Scientist: The target is a DUF3841 domain-containing protein from Anaerobutyricum.

Target sequence: MRLWTIQPLEVLEIIKQEGEFVCNPNYSDSDFKRAYHWLVKQMDNRGIEHPYGLELPIWAWYKTDWENKKPDLEQEDFSDSRKNLVCIELEINDKDVLLTDFYAWHHVLNDSFLDSSHDEKEWDLQHEWYDALAPEKRQIVKEESWNDIFNITPTQNEWIARGREVQAVFWKITKDMIKGYESVHPCVKSAKA

Starting minibinder: SRRRLIVRVALLMATLMARRRRESGGEVSSPEEVERIEEMLESWSDDELEEAAEKLRAILARR

Predicted complex (target, then binder):
């Protein structure tokens, strides 16, 4: 599948020198250790080959605004860029990738129940039911609910809005996966829309 | 849809706040923090919530 990952420019040099890039074992998102442990377990359960000793996957974009396309590099967030960033275009074997809905993933990151509500009435009912569960039962129901983050089937229901923003997780970038790259400039908000 | 938008913005805000606390050696996010943010967002306009969702998406998309 075609993916786009935004990385420090140094990542290209690492791949050139070492043949591959993997996420640094010094856990940059250590506050989310439970969330990443759960996610890695789901990658293992789906048969994604887990390289020995790796704890953190690499993230890339699969879909933005419903489409398998490069993310908009002209976004205002580039003002926080401390570095030379590159957008790397990748071709990765589907068997090595797990796809997640971007917004639904934030339920896992925040240890939050992911409801299946289609409207506000269903939301009220599900949360009232969930909040009434015994604490140990709540934990089981909550973790089971997170499996729905992998449901990327497009929906335009404003309550669900799945499949609009889809990210991919995988273990490494090799030289042969790279199809191209371009610089991401910090001062992007010039004369364009 | 407003409640869904509030929940989305609160989760994104809590994620960003937890990442910034980590950079300073701070604490993990929690469901209680998300609920507190949701309560704060009840006073925001729909336009403010939509703008926040788009900005937070852009910020968090880098990770």
């Amino acid at each position: 599948m075609r993916l786009w990952t935004i990385q420090p420019l140094e990542v290209l040099e690492i791949i050139k020198q070492e043949g591959e890039f993997v996420c640094n074992p010094n856990y940059s998102d250590s506050d989310f250790k439970r969330a990443y442990h759960w996610l890695v377990k789901q990658m293992d359960n789906r048969g994604i080959e887990h390289p020995y000793g790796l704890e953190l996957p690499i993230w890339a974009w699969y879909k933005t605004d419903w489409e398998n396309k490069k993310p908009d590099l002209e976004q205002e967030d580039f003002s926080d860029s401390r570095k030379n960033l590159v957008c790397i275009e990748l071709e990765i074997n589907d068997k090595d990738v797990l796809l997640t809905d971007f917004y639904a993933w934030h339920h896992v990151l925040n240890d939050s129940f992911l409801d299946s509500s289609h409207d506000e009435k269903e939301w009220d009912l599900q949360h009232e039911w969930y909040d009434a569960l015994a604490p140990e039962k709540r934990q089981i129901v909550k973790e089971e609910s997170w499996n729905d983050i992998f449901n990327i089937t497009p929906t335009q229901n404003e309550w669900i809005a799945r499949g609009r923003e889809v990210q991919a997780v995988f273990w490494k970038i090799t030289k042969d996966m790279i199809k191209g790259y371009e610089s991401v400039h910090p001062c992007v908000k010039s004369a364009k829309a | 849809s407003r409640r869904r938008l509030i929940v989305r913005v609160a989760l994104l805000m809590a994620t960003l706040m937890a990442r910034r606390r980590r950079e300073s050696g701070g604490e993990v996010s929690s469901p209680e923090e998300v609920e507190r943010i949701e309560e704060m967002l009840e006073s925001w306009s729909d336009d403010e919530l939509e703008e926040a969702a788009e900005k937070l998406r852009a910020i968090l998309a880098r990770r």

All structures and binding changes here are computed, not measured.

Does Ile59Arg undermine what the starting binder already does well?

Colleague: No, it is predicted to build on it and becomes the running best. Ile59, in the binder's third helix, only rests against the target's Asp77. Arginine forms salt bridges with both Asp77 and Asp80, so positive charge seems to suit this acidic loop.

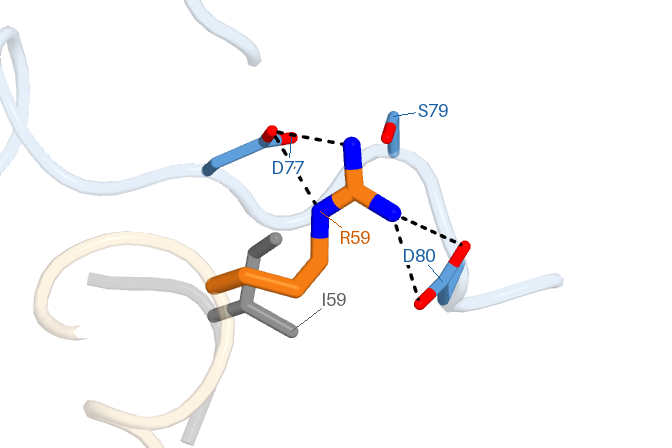
Ile59Arg beside target Asp77 and Asp80, with the old side chain gray, the new one orange and target residues blue. Only one of the repeated predictions is pictured each time, with dashes for its possible hydrogen bonds; the discussion ignores those that don't recur across predictions.

Scientist: How would you characterise the impact of Ala61Met with Arg63Met on the bound state?

Colleague: The modelled bound state is destabilised, so neither is kept. In the binder's tail, Met61 adds contact with target Thr64 and Pro71, but Met63 loses the backbone hydrogen bond to Gln167 and only grazes Trp59. Either edit could be responsible.

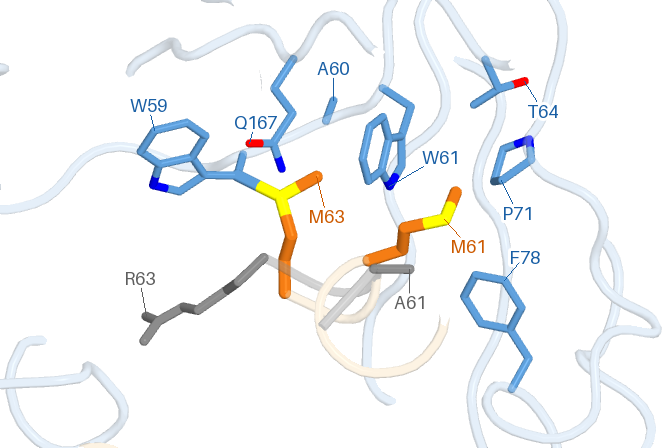
Ala61Met and Arg63Met near target Trp59, Trp61, Thr64, Pro71 and Gln167.

Scientist: Do Leu12Met and Arg19Tyr tend to improve or spoil binding?

Colleague: They seem to do neither in the predictions, and the running best stays. Both first-helix positions keep their target partners, Tyr103 and His106 for residue 12 and Phe32 for residue 19.

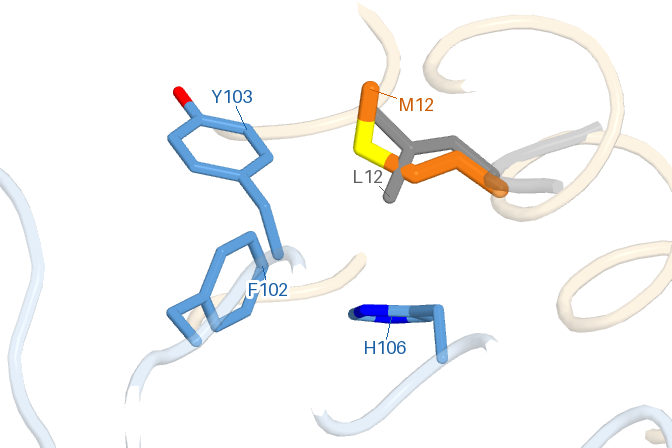
Leu12Met with target Phe102, Tyr103 and His106.

Scientist: Does pairing Ala18Leu with Arg19Met undermine the running best?

Colleague: Yes, predicted binding falls sharply, and the pair is dropped. Both original residues lie against target Phe32. Leucine might crowd a space that fits alanine, but the variant has no reliable placement on the target, so that is speculation.

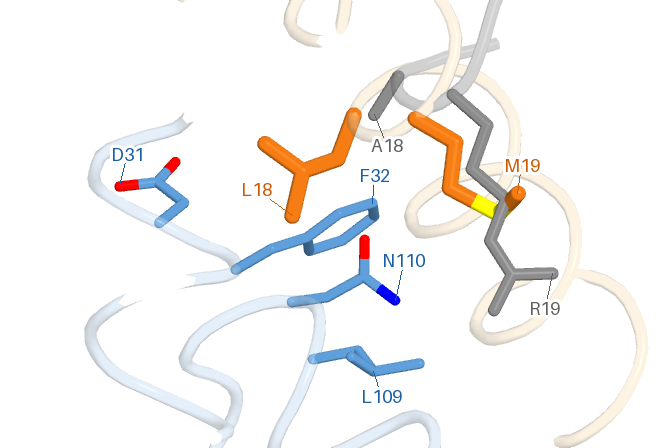
Ala18Leu and Arg19Met laid onto the earlier design's pose, near target Asp31 and Phe32.

Scientist: What does Arg57Lys do to the bound state?

Colleague: It is predicted to destabilise it, so arginine stays. From the third helix, Arg57 touches target Trp61, Phe102 and Tyr103 while pairing with Glu76 and Glu165. Lysine loses Tyr103 and Glu76. Arginine's broad, flat tip probably spans aromatic and acidic partners better than a compact amine.

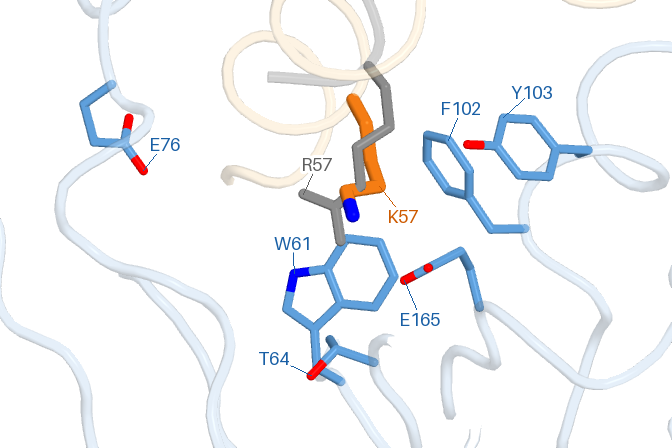
Arg57Lys among target Trp61, Glu76, Phe102, Tyr103 and Glu165.

Scientist: Could you tell me whether Ala53Glu with Arg63Gln improves or spoils binding?

Colleague: The pair improves predicted binding and gives a new running best. Ala53 has no lasting contact, whereas glutamate reaches from the third helix to lie against target Tyr103 and hydrogen-bond to it. Gln63 trades the backbone bond to Gln167 for contact with Trp59. The credit can't be divided.

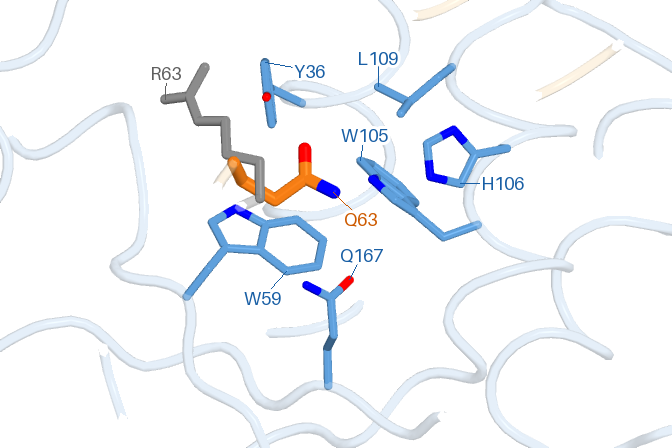
Arg63Gln near target Trp59 and Gln167.

Scientist: Does Glu53Arg undermine what the running best does well?

Colleague: Yes, it undermines predicted binding, so glutamate remains. Arginine still touches and hydrogen-bonds to target Tyr103, but brings positive charge close to the target's Arg164. Repulsion is the likely cost.

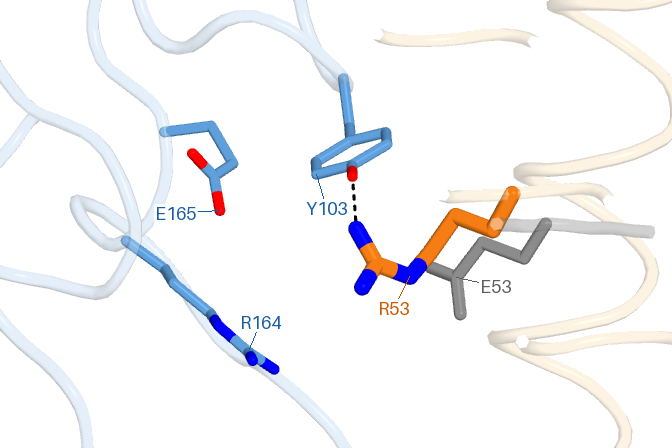
Glu53Arg with target Tyr103, Arg164 and Glu165.

Scientist: How do Arg4Met, Val28Pro and Ala61Ser together affect the bound state?

Colleague: It is stabilised in the model, and all three join the running best. Met4, in the first helix, gives up hydrogen bonding to target Trp159 and a salt bridge with Asp115, but nestles against Trp159 and Ile160. Pro28, in a loop, leaves Asp31. Ser61 keeps the backbone bond to Trp61 and adds a hydrogen bond to Glu76. Binder Glu53 also now pairs with target Arg164. No single edit can claim the gain.

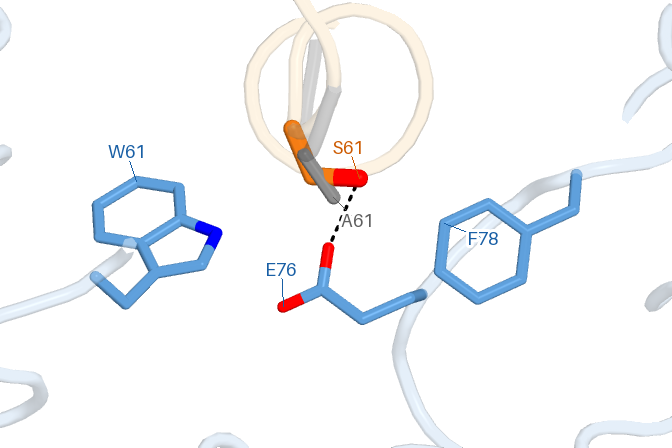
Ala61Ser with target Trp61, Glu76 and Phe78.

Scientist: Do Arg3Tyr and Ala58Glu tend to improve or spoil binding?

Colleague: They are predicted to spoil it badly and are discarded. Tyr3 still meets target Trp123 and Trp159 but cannot form the salt bridge to Glu120. Glu58 brings negative charge to the acidic loop and loses the backbone bond to Asp77, while neighbouring binder Arg57 loses its salt bridges. Either end could be to blame.

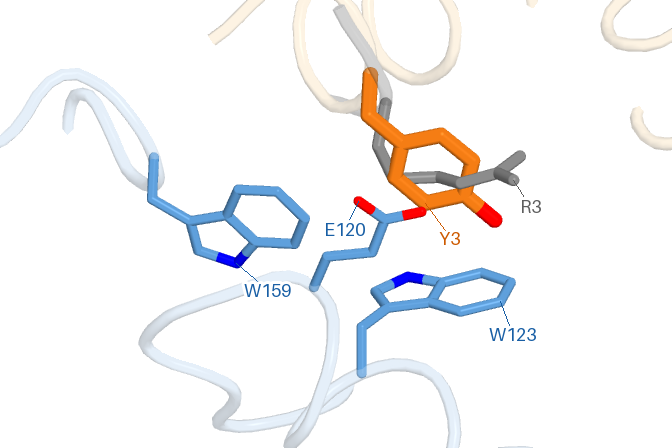
Arg3Tyr with target Glu120, Trp123 and Trp159.

Scientist: Do Met4Gln, Arg22Tyr and Arg62Ile undermine the running best?

Colleague: Yes, modelled binding weakens, and they aren't kept. Gln4 loses target Ile160, and Ile62 loses arginine's packing and hydrogen bond with Ile6. Tyr22, in the first helix, gains hydrogen bonds to the backbone of Asp29 and Ser30, but new bonds don't guarantee a net gain.

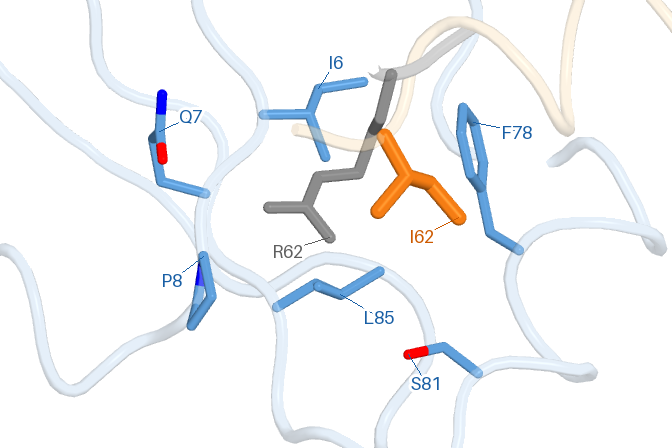
Arg62Ile near target Ile6, Phe78 and Leu85.

Scientist: How would you characterise the impact of Arg22Gln with Arg62Val?

Colleague: The predicted bound state is essentially unaltered, as is the running best. Gln22 shifts from target Asp31 to Asp29, and Val62 leaves Ile6 and Phe78, retaining Leu85. Neither arginine looks essential, though a salt bridge gained between binder Arg3 and target Asp124 may compensate.

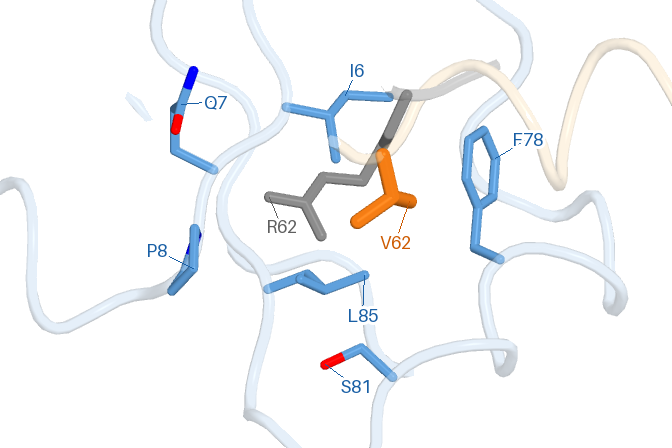
Arg62Val near target Ile6, Phe78 and Leu85.

Scientist: Would Met4Phe, Leu11Ile and Arg59His improve or spoil binding?

Colleague: They spoil it severely in the predictions and are dropped. Phe4 keeps target Trp159 but exchanges Ile160 for Glu158 and Ala161. Ile11, in the first helix, preserves leucine's contacts with His106, His107 and Asn110. His59, shorter and mostly neutral, loses the Asp80 salt bridge, a plausible but unisolated cause.

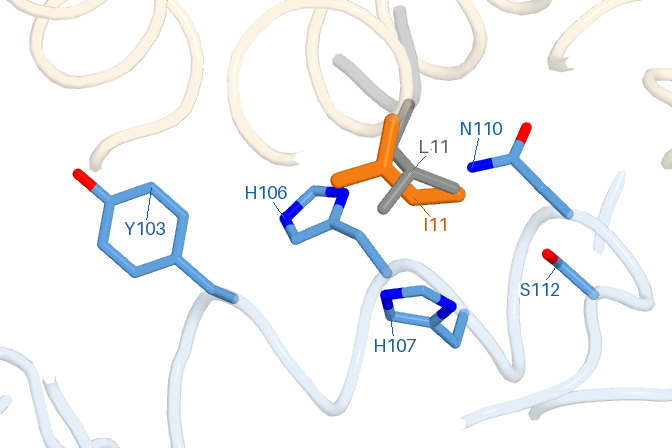
Leu11Ile with target His106, His107 and Asn110.

Scientist: Do Met4Arg, Arg19Met and Arg22Glu undermine the running best?

Colleague: Yes, they are expected to weaken binding, so it stands. Arg4 regains its hydrogen bond to target Trp159's backbone but loses Ile160. Met19 settles against Phe32, which arginine now only brushes, and Glu22 moves from Asp31 to bond with Ser30. Every replacement of Met4 loses Ile160 and fares worse, though always alongside other edits.

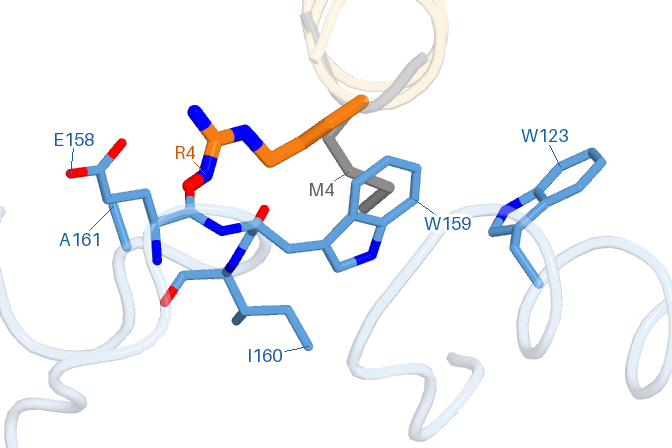
Met4Arg near target Trp159 and Ile160.

Scientist: What happens to the bound state with Leu11Gln, Arg22Gln and Arg59Lys?

Colleague: Its computed stability is about the same, so they aren't adopted. Gln11 still lies against the target's His106 and His107 and adds hydrogen bonds to His107, Asn110 and Ser112. Gln22 bonds to Ser30. Lys59 pairs with Asp77 instead of Asp80, suggesting that either positive side chain can serve there.

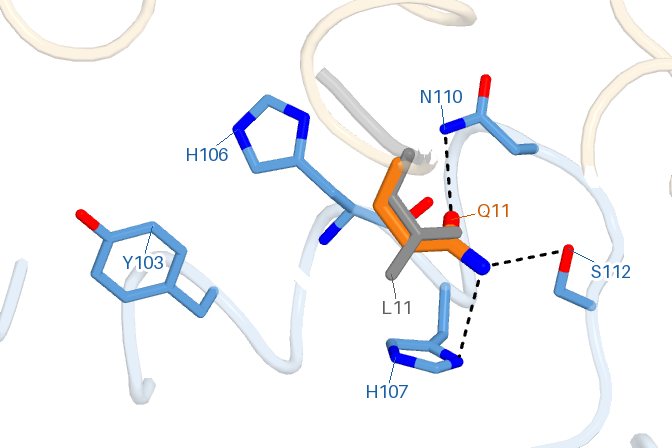
Leu11Gln with target His106, His107, Asn110 and Ser112.

Scientist: Do Glu53Asp and Leu60Arg tend to improve or spoil binding?

Colleague: Predicted binding is much worse, and both are set aside. Aspartate holds on to target Tyr103 but loses the Arg164 salt bridge, probably for lack of reach. Arg60 presses on Phe102, which leucine only skims, putting charge beside a hydrophobic ring. Both may contribute.

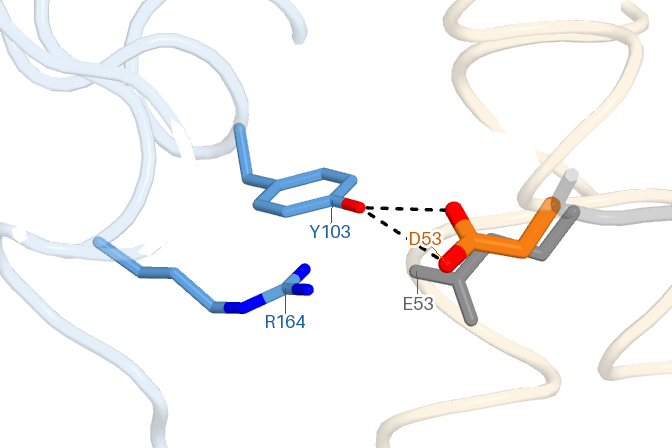
Glu53Asp with target Tyr103 and Arg164.

Scientist: Does Leu12Val with Glu53Asp undermine the running best?

Colleague: Yes, heavily in the model, and it stays unchanged. The smaller Val12 retains target Phe102, Tyr103 and His106, while Asp53 again misses Arg164. Binder Thr15 also loses its hydrogen bond to His106 in both aspartate variants. That casts suspicion on Asp53 without clearing valine.

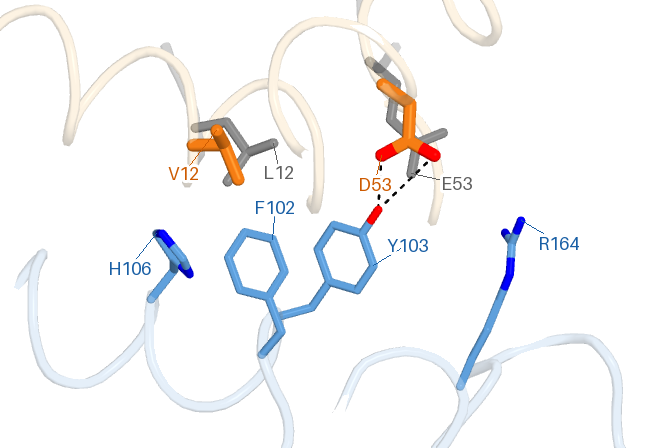
Leu12Val and Glu53Asp with target Phe102, Tyr103, His106 and Arg164.

Scientist: How would you characterise the impact of Leu11Tyr with Glu53Thr?

Colleague: The modelled bound state is strongly destabilised, so neither is carried forward. Tyr11 keeps leucine's contacts and adds target Ser112. Short, neutral Thr53 still touches Tyr103 but loses both the hydrogen bond to it and the Arg164 salt bridge. That fits a preference for glutamate, though tyrosine's bulk may also matter.

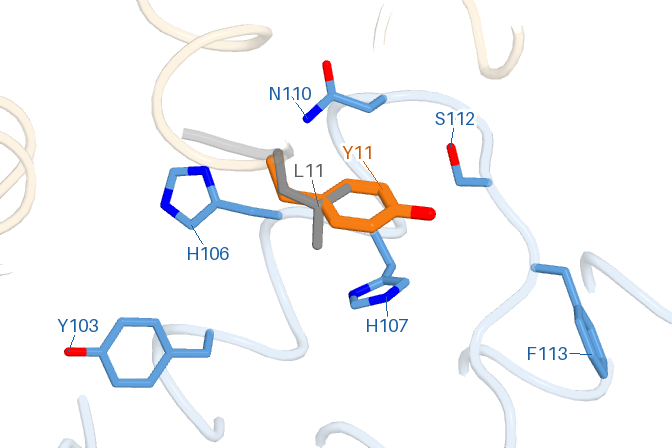
Leu11Tyr with target His106, His107, Asn110 and Ser112.

Scientist: Do Ser29Trp and Pro31Arg improve or spoil binding?

Colleague: They tend to spoil predicted binding and aren't kept. The binder's loop residue Ser29 hydrogen-bonds to target Asn110, which tryptophan hardly reaches. In the second helix, Arg31 swaps proline's contact with Asp111 for a salt bridge to Asp131, but sits near positive Arg138. Binder Val34 loses Asn110 too, so this corner may be loosening.

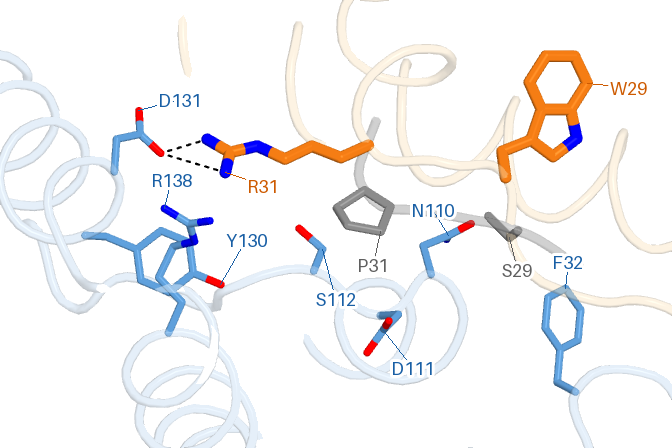
Ser29Trp and Pro31Arg near target Asn110, Asp111, Asp131 and Arg138.

Scientist: Which design is best overall?

Colleague: The one carrying Arg4Met, Val28Pro, Ala53Glu, Ile59Arg, Ala61Ser and Arg63Gln. It is predicted to bind far better than the start, with a confidently modelled interface.

Final sequence: SRRMLIVRVALLMATLMARRRRESGGEPSSPEEVERIEEMLESWSDDELEEAEEKLRARLSRQ

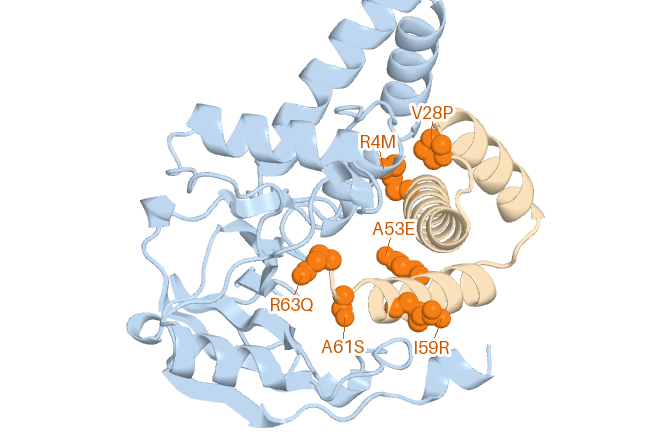
The final complex, target pale blue and binder pale orange, with side chains that differ from the start as orange spheres.

Scientist: What does this target want from a binder?

Colleague: The clearest preferences in the predictions, each from a single edit, lie in the binder's third helix. They favor arginine at 57, between the target's aromatics and Glu76 and Glu165, and positive charge at 59, facing Asp77 and Asp80. At 53 they favor glutamate over arginine, and grouped edits suggest its length matters for reaching Arg164 as well as Tyr103.

More tentatively, they favor binder Arg3 by target Glu120, Met4 against Trp159 and Ile160, leucine or methionine at 12 on Tyr103 and His106, and leucine or glutamine at 11 by His107. Small polar residues fit at 15 and 29 by Asn110, and at 61 by Glu76. Binder positions 22 and 62 look more forgiving.

The predictions argue against lysine at 57 and positive charge at 53. With less certainty, avoid short side chains at 53, an acid at 58, loss of charge at 3 or 59, and bulk at 18 or 29.